The target's covered surface is a patch of helices and the loops beside them. Greasy side chains such as leucine, isoleucine and phenylalanine lie among charged lysines, arginines and glutamates, so a binder meets both oily and polar ground. The target is the isocitrate dehydrogenase kinase/phosphatase-domain containing protein from Gammaproteobacteria, and the binder is a 64-residue miniprotein. Every structure and every binding effect described here is computed; nothing has been measured.

Target sequence: KSEFYRALINHLATTDDQFIMAPGVRGMVMSVFTLPGFNTVFKIIKDRYSPSKNVNRATVIEKYRLVKSVDRVGRMADTQEFADFRFPLSKFEPECLAELLEVAAGTVEVEGDTVLIRHCWTERRMTPLNLYLDNANPAQVREALEDYGLAIKQLAAANIFPGDMLLKNFGVTRHGRVVFYDYDEICFLTEANFRHIPAPRTPEDEMASEPTRRV

Starting binder: MIYVDLDETDIDTIDDFKVDDEPVVDKDNYPLYWRSTDDKGRSVDLYFIKTNGTVYLLVKITLN

In silico complex, binder last:
Amino acid sequence: KSEFYRALINHLATTDDQFIMAPGVRGMVMSVFTLPGFNTVFKIIKDRYSPSKNVNRATVIEKYRLVKSVDRVGRMADTQEFADFRFPLSKFEPECLAELLEVAAGTVEVEGDTVLIRHCWTERRMTPLNLYLDNANPAQVREALEDYGLAIKQLAAANIFPGDMLLKNFGVTRHGRVVFYDYDEICFLTEANFRHIPAPRTPEDEMASEPTRRV
Amino acid sequence: MIYVDLDETDIDTIDDFKVDDEPVVDKDNYPLYWRSTDDKGRSVDLYFIKTNGTVYLLVKITLN
């Protein structure tokens, strides 16, 4: 942790790099920002959540700590938890800082020429799976989707349900491996509410033999 | 279209699935289903199938 912090501070001191909001779909629970020249994203809990979310800060923290305690299959992003990061105000792109102060004022504070971030997680930057697929060739798409399916199976075997399963909740590492990294809806499989498969409505539906029903 | 299946899900903690906040305790209430779709119509479907006391997971991924 101290080696990471020293490397980060040295990078800021020796380069023109600035914090920007991370590209991709905005998270509902977490705000994510990054340094383009430093392979790290920074995640902080927002002050308020989307109306569709019924979680609080303590619940989010518990989910992140749960992830670290139960991931024995290596399908979750490696995260580190930090308190009281202090960075020069001049190192924030103005629109990035404005957004952080708007959505996370309880965590992000300006103190003179310093920005204090009271609590955050860091992880290595990855390409969101939805964005990866948009720019991939057919072979890359096949490989990523096969690995995505395998990741879901491996998480399920450990009783982990990634929640909504949206492609944006997974990332592709620099080594081409799909990992789960958006933990705001994570739960145990035994906590999720599933559905029954709808029965066919007519005899024609039953005789048609649905091509997507496979074992 | 890519299909991935799981021959066996690890194990005793997974028999307590729910539908509408009620535990599923009878094999006649399988298969269980989950579907997620993104804003481009790409989807993942999960099927949990119970056979001879063992729960299997089938993952179906569909692109437009």
């Amino acid at each position: 942790k101290s080696e990471f912090y020293r490397a980060l501070i040295n990078h800021l001191a020796t380069t023109d790099d600035q914090f920007i909001m991370a590209p991709g779909v905005r998270g509902m629970v977490m705000s994510v920002f990054t340094l383009p020249g430093f392979n790290t994203v920074f995640k902080i809990i927002k002050d308020r959540y989307s109306p569709s979310k019924n979680v609080n800060r303590a619940t989010v923290i518990e989910k992140y700590r749960l992830v670290k305690s139960v991931d024995r299959v290596g399908r979750m992003a490696d995260t580190q938890e930090f308190a009281d990061f202090r960075f020069p105000l001049s190192k924030f792109e103005p629109e990035c800082l404005a957004e952080l102060l708007e959505v996370a004022a309880g965590t992000v504070e300006v103190e003179g020429d310093t920005v204090l971030i009271r609590h955050c997680w860091t992880e290595r930057r990855m390409t969101p799976l939805n964005l990866y697929l948009d720019n991939a060739n057919p072979a890359q798409v096949r490989e990523a989707l096969e690995d995505y399916g395998l990741a879901i199976k491996q998480l399920a075997a450990a009783n982990i349900f990634p929640g909504d399963m949206l492609l944006k909740n997974f990332g592709v590492t620099r080594h081409g491996r799909v990992v789960f990294y958006d933990y705001d809806e994570i739960c145990f499989l035994t906590e999720a509410n599933f559905r029954h498969i709808p029965a066919p409505r007519t005899p024609e539906d039953e005789m048609a033999s649905e091509p997507t029903r496979r074992v | 279209m890519i299909y991935v299946d799981l021959d066996e899900t690890d194990i005793d903690t997974i028999d307590d699935f729910k539908v509408d906040d009620e535990p599923v305790v009878d094999k006649d209430n399988y298969p269980l289903y989950w579907r997620s779709t993104d804003d481009k119509g790409r989807s993942v479907d999960l099927y949990f199938i119970k056979t001879n006391g063992t729960v299997y997971l089938l993952v179906k991924i569909t692109l437009n």

In the starting model, the binder's first and last strands lie over the target helix that includes L145 and K153. A binder loop, residues 14 to 21, reaches the target's L189, T190 and the segment N193 to H196. The binder's second strand runs beside that same segment, where Y33 pairs backbone to backbone with R195. The starting binder is the first reference; each step changes the current reference, and a swap is carried forward only if the result replaces it.

## Step 1: F17L

Is F17L a neutral change as far as binding goes?

Prediction: No, it's beneficial. The modelled binding is better, and L17 enters the reference.

Position 17 is in the binder's long loop. F17 rests against the target's L189 and F194; L17 keeps both and adds T190. Nearby, V19 gains R195 and Y33 gains P198. A plausible reason is that the smaller leucine stays greasy enough for L189 and F194 while fitting more closely among its neighbors.

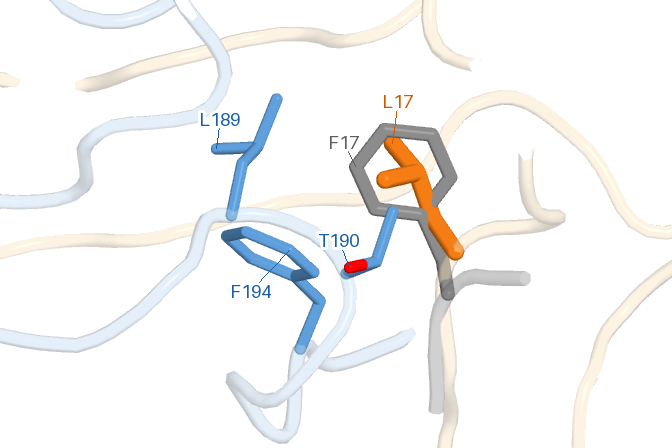
F17L beside the target's L189, T190 and F194, with the old side chain gray, the new one orange and the target's residues blue. Throughout, dashed lines are the polar contacts of just the one model drawn; the text goes by what most predictions agree on, which may be fewer bonds.

## Step 2: D7F

What's D7F likely to do to binding?

Prediction: Likely nothing. Computed binding is about the same, so D7 stays in the reference.

D7 is on the binder's first strand, where its backbone hydrogen-bonds to the target's K153. F7 instead lays its ring against G149, L150 and K153. Y3 also gains L145, but V4 loses E146 and L6 loses K153. The new greasy contact is probably offset by what is lost around it.

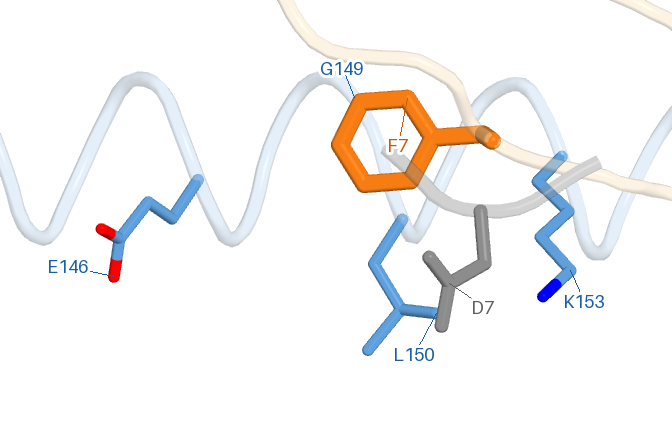
D7F shown with the target's E146, G149, L150 and K153.

## Step 3: I11L with L17I

Is the interaction with the target likely to be reinforced by I11L and L17I together?

Prediction: No, likely undermined, and by a large margin. The reference keeps I11 and L17.

Both positions are in binder loops. L11 keeps the target's A156 and adds A157. I17 still meets L189 and F194 but loses T190. D20 gains a backbone pairing with F194 and a salt bridge with R195, while Y33 loses its backbone pairing with R195 and its contact with P198. Leucine and isoleucine are equally greasy but differently shaped, so fit may matter here. Still, the contacts don't account for so large a drop, and the two swaps are not separated.

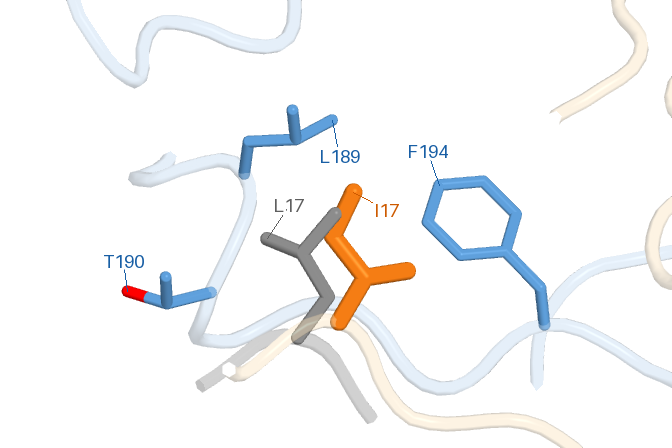
L17I shown with the target's L189, T190 and F194.

## Step 4: D21I with Y33H

Hey, D21I plus Y33H: good idea or bad idea for binding?

Prediction: Bad idea; modelled binding drops. Neither swap is carried forward.

D21, in the loop, hydrogen-bonds to the target's N193 through both backbone and side chain. I21 loses both bonds and touches N159 instead. On the second strand, H33 keeps the backbone pairing with R195 and the contact with I197 but gives up P198. The whole binder also shifts, and L17 loses L189 and T190. Isoleucine's side chain cannot hydrogen-bond, which may contribute, but the pair leaves the blame shared.

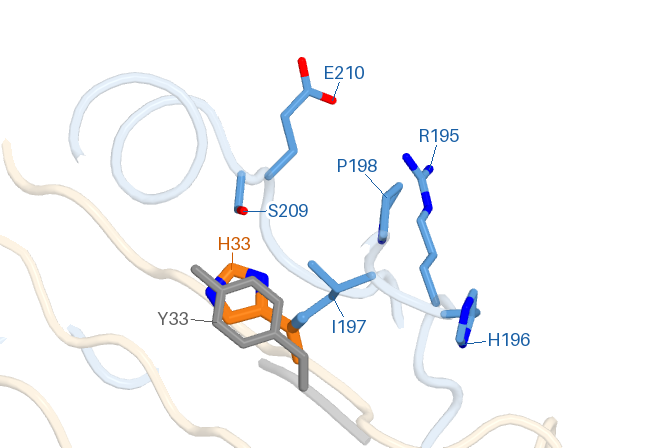
Y33H shown with the target's R195, H196, I197, P198, S209 and E210.

## Step 5: L6W with P31Q

Is the L6W and P31Q pair a neutral change as far as binding goes?

Prediction: No, it's detrimental. Expected binding is worse, so L6 and P31 remain.

L6, on the first strand, sits against the target's G149 and K153. W6 keeps K153 but trades G149 for Q154. On the second strand, P31 touches I197, whereas Q31 turns up against H196. Elsewhere, L17 loses T190, V19 loses H196, and N29 loses its backbone hydrogen bond to H196, despite new backbone pairings from D20 to F194 and L32 to I197. Tryptophan's bulk may disturb the fit, though Q31 could equally be responsible.

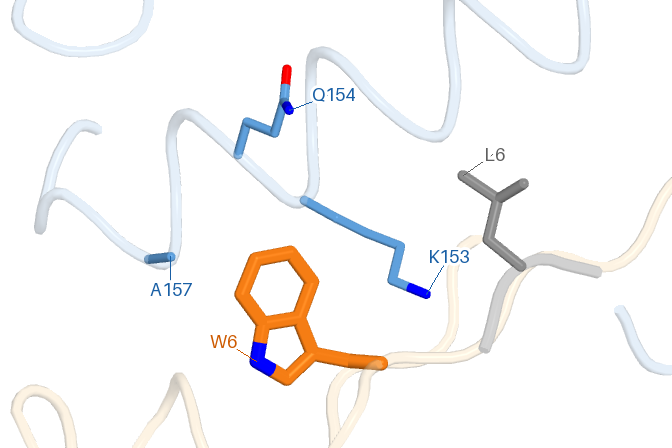
L6W with the old binder laid onto the new pose, shown with the target's K153, Q154 and A157.

## Step 6: D5F with P31I

What are D5F and P31I likely to do to binding?

Prediction: Likely enhance it. The pair is predicted to bind better, and F5 and I31 join L17 in the reference.

D5, on the first strand, has no steady contact with the target. F5 covers E146, G149, L150 and K153. I31, on the second strand, keeps P31's contact with I197. Nearby, M1 reaches V141, and Y3 gains L145 and a hydrogen bond to E146. There are losses too: V4 from E146, L6 from K153, and N29's backbone bond to H196. The greasy ring newly placed near L150 is a likely contributor, but the pair shares the credit.

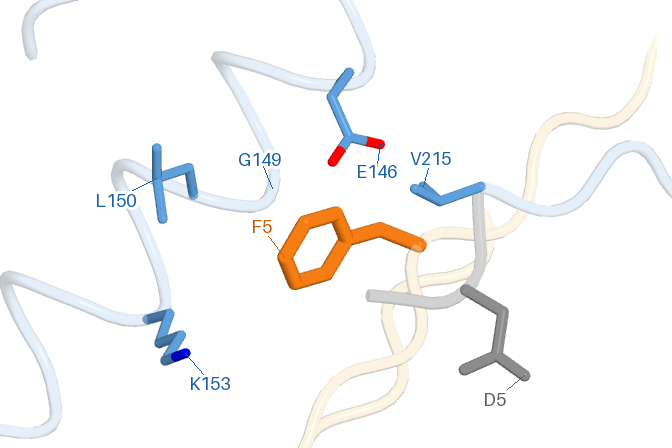
D5F shown with the target's E146, G149, L150, K153 and V215.

## Step 7: M1E

Is the interaction with the target likely to be reinforced by M1E?

Prediction: No, likely left as is. The reference keeps M1.

M1, at the start of the first strand, touches the target's V141. The charged E1 finds no steady partner, and Y3 loses its hydrogen bond to E146. Since computed binding holds anyway, these contacts at the binder's end probably carry little weight.

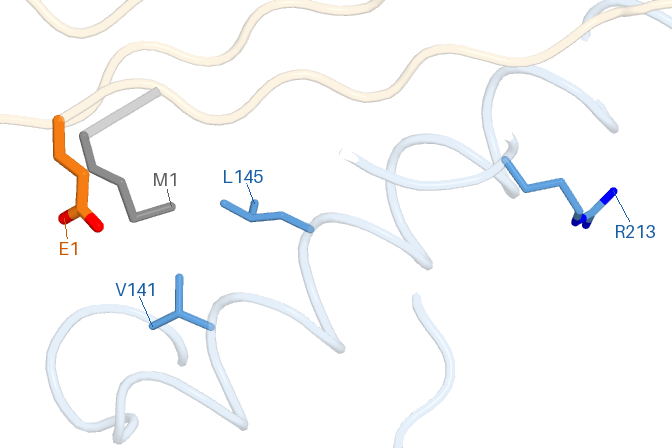
M1E shown with the target's V141, L145 and R213.

## Step 8: D20Y with T37F

Hey, D20Y plus T37F: good idea or bad idea for binding?

Prediction: Neither, really. Modelled binding holds steady, and the reference is unchanged.

D20, in the loop, pairs backbone to backbone with the target's F194. Y20 keeps that pairing and spreads its ring over N193, F194 and R195. D21 and P23 each gain a hydrogen bond to H196. At the end of the second strand, both T37 and F37 only graze L166. The extra contacts don't translate into a predicted gain, and nothing in the model says why.

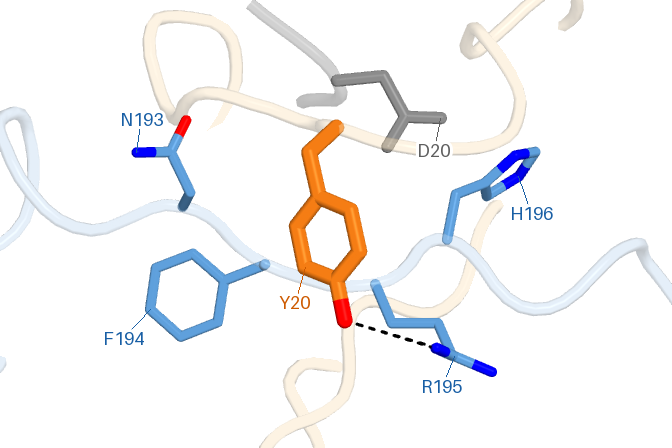
D20Y shown with the target's N193, F194, R195 and H196.

## Step 9: D20E with I31R

Is D20E with I31R a neutral change as far as binding goes?

Prediction: Yes, neutral. Computed binding is about the same, so D20 and I31 stay.

E20 keeps the backbone pairing with the target's F194 and touches R195. R31 keeps I31's contact with I197, adds P200 and a backbone pairing with I197, and forms a salt bridge with E206. Arginine's positive charge suits that glutamate, which may make up for losing a purely greasy side chain.

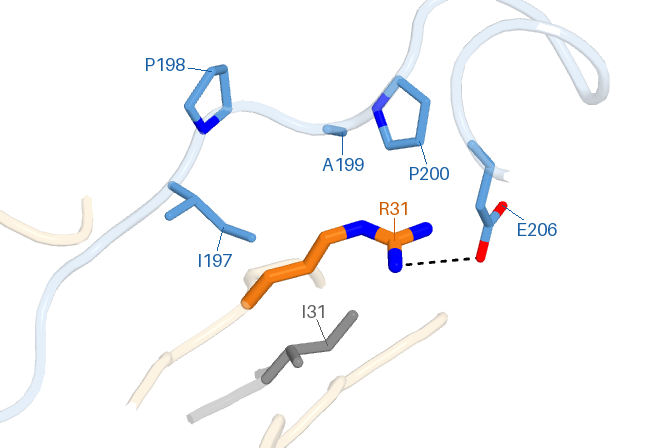
I31R shown with the target's I197, P198, A199, P200 and E206.

## Step 10: D21E with F48M

What are D21E and F48M likely to do to binding?

Prediction: Likely nothing. The modelled result matches the reference, which stands.

D21 has no steady contact in this reference; E21 reaches the target's R195. F48, on the third strand, lies against A156, L189 and F194. M48 keeps the last two but loses A156, and I11 loses L189. Methionine is also greasy, which probably helps it stand in for the ring.

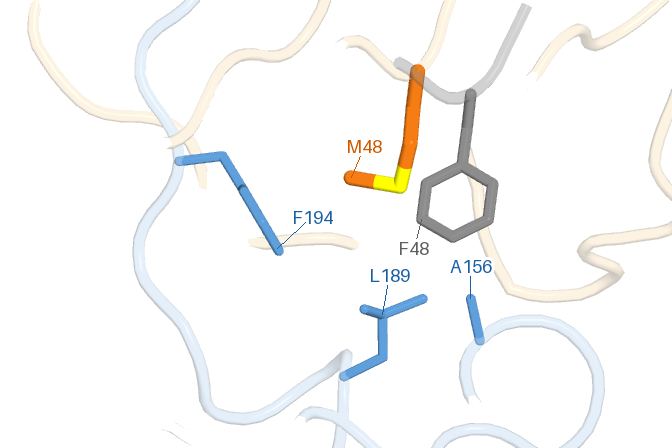
F48M shown with the target's A156, L189 and F194.

## Step 11: I11V

Is the interaction with the target likely to be reinforced by I11V?

Prediction: No, likely left as is. I11 remains in the reference.

I11, in a loop, touches the target's A156 and L189, and V11 touches the same two. Y3 also picks up R142. Valine is slightly smaller but just as nonpolar in character, a likely reason that predicted binding hardly moves.

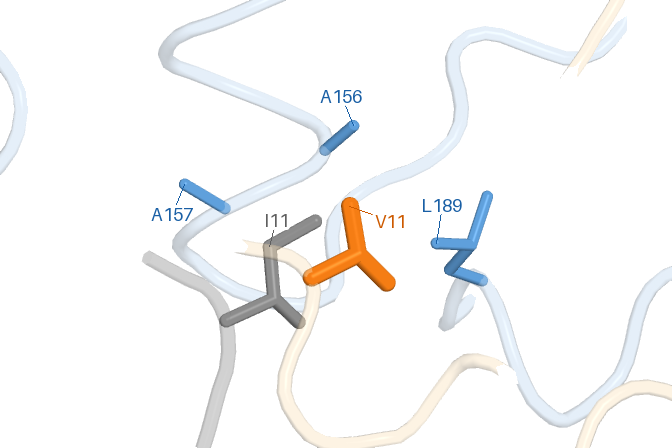
I11V shown with the target's A156, A157 and L189.

## Step 12: V19I with D20Y

Hey, V19I plus D20Y: good idea or bad idea for binding?

Prediction: Neither, really. Expected affinity stays level, and the reference keeps V19 and D20.

I19 holds the same contact with the target's H196 as V19. Y20 again covers N193, F194 and R195 while keeping its backbone pairing with F194. D21 gains contact with H196 and a hydrogen bond to its backbone, and D38 gains L166. As with the earlier Y20 pair, added contact brings no predicted benefit.

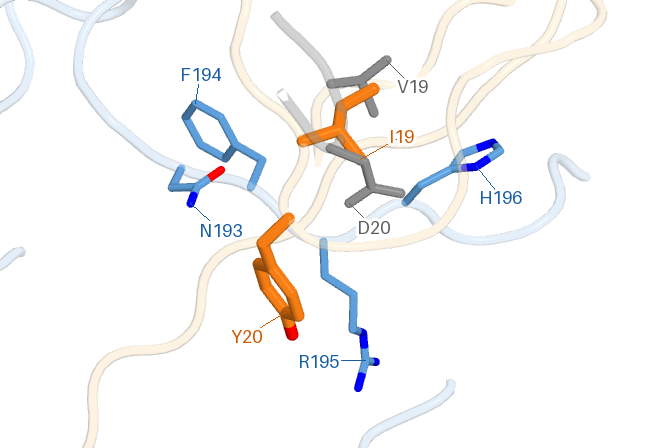
D20Y and V19I shown with the target's N193, F194, R195 and H196.

## Step 13: I2F

Is I2F a neutral change as far as binding goes?

Prediction: Yes, neutral. The model puts it level with the reference, which keeps I2.

I2, on the first strand, only brushes the target's P211 and R213. F2 settles against P211 and R214. Meanwhile M1 loses V141 and I61 loses L145. The larger ring's gain is probably cancelled by those losses.

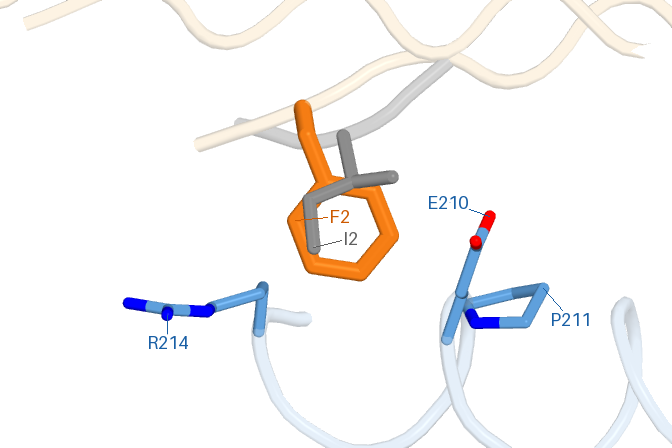
I2F shown with the target's E210, P211 and R214.

## Step 14: T9I

What's T9I likely to do to binding?

Prediction: Likely nothing. Computed binding is unchanged, and T9 stays.

T9 follows the first strand and touches the target's K153; I9 does the same. M1 loses V141 and I11 loses A156. The extra greasy bulk finds no new partner, which fits the flat prediction.

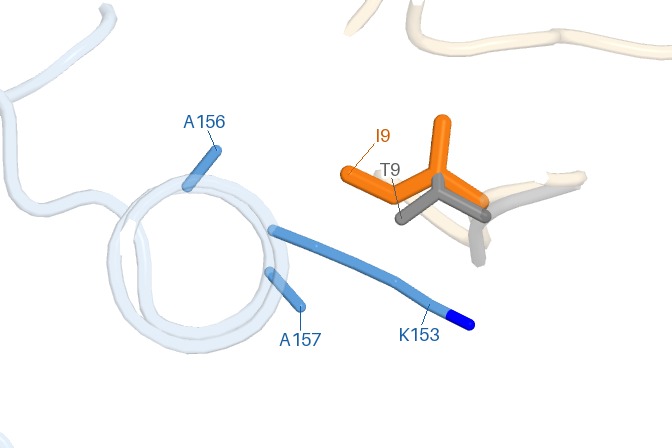
T9I shown with the target's K153, A156 and A157.

## Step 15: Y3W

Is the interaction with the target likely to be reinforced by Y3W?

Prediction: No, likely left as is. Y3 remains in the reference.

Y3, on the first strand, rests against the target's L145, E146 and R213 and hydrogen-bonds to E146. W3 keeps L145 and E146 but loses R213 and the hydrogen bond. M1 loses V141, while D38 gains L166. Both side chains are large and aromatic, so the contact they share may be what counts.

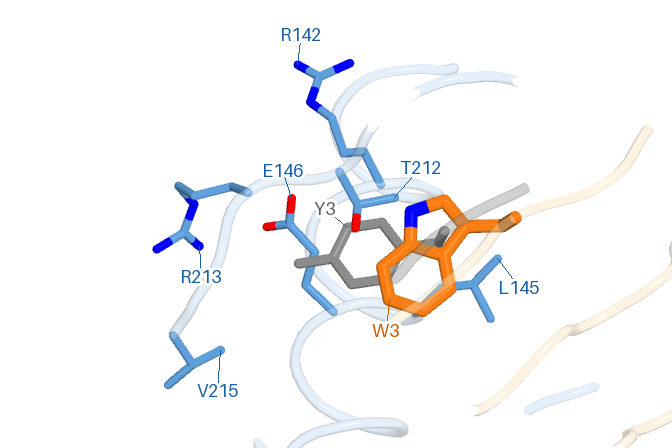
Y3W shown with the target's R142, L145, E146, T212, R213 and V215.

## Step 16: K18Y with R42D

Hey, K18Y plus R42D: good idea or bad idea for binding?

Prediction: Bad idea; modelled binding drops a long way. K18 and R42 stay.

K18, in the loop, lies against the target's E191 and pairs backbone to backbone with F194. R42, on the third strand, only grazes L166. The model cannot place the variant reliably, so its contacts can't be compared. Losing lysine's positive charge near E191 may hurt, but R42D also reverses a charge, and the two effects are not separated.

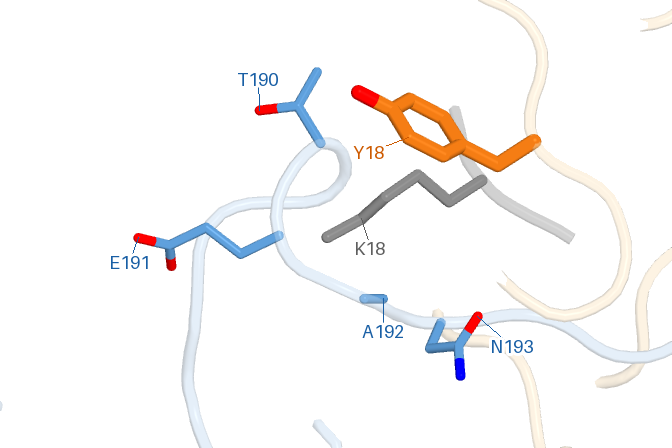
K18Y laid onto the earlier design's pose, shown with the target's T190, E191, A192 and N193.

## The overall best

The best design is the reference from step 6, carrying F17L, D5F and P31I. It is predicted to bind far better than the starting binder.

Final binder: MIYVFLDETDIDTIDDLKVDDEPVVDKDNYILYWRSTDDKGRSVDLYFIKTNGTVYLLVKITLN

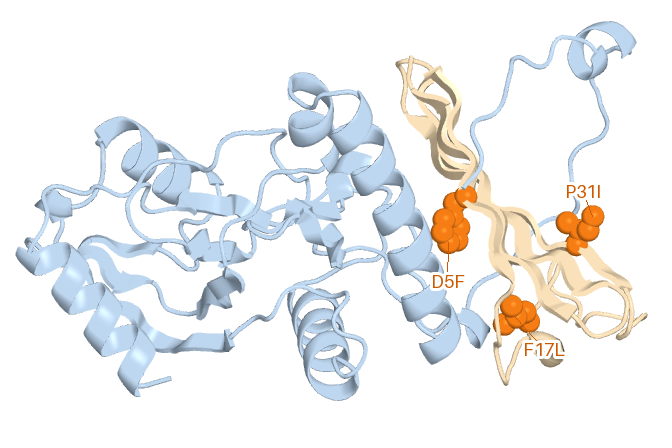
The whole final complex, with the target pale blue, the binder pale orange and the side chains that differ from the start as orange spheres.

## What this target wants from a binder

The predictions favor a greasy loop contact at position 17 that meets the target's L189, T190 and F194. Leucine does better there than phenylalanine; isoleucine appears only in a pair that fares far worse, so it is a doubtful choice.

On the first strand, they favor an aromatic at position 5 over the target's G149, L150 and K153, though its gain is shared with I31. An aromatic at position 3 suits L145 and E146. Position 31 is less clear: isoleucine and arginine both appear in acceptable designs, while glutamine appears in a worse pair.

W34, S36, L46, V59 and I61 also line the modelled interface, but no step tests them. Positions 1, 2, 9, 11, 19, 20 and 48 tolerate at least one swap, and extra contact there brings no predicted gain.

Three pairs call for caution: D21I with Y33H, L6W with P31Q, and above all K18Y with R42D. Keeping lysine near the target's E191 is sensible, though unproven on its own. The broader lesson is that a new contact helps only if the rest of the interface can afford it.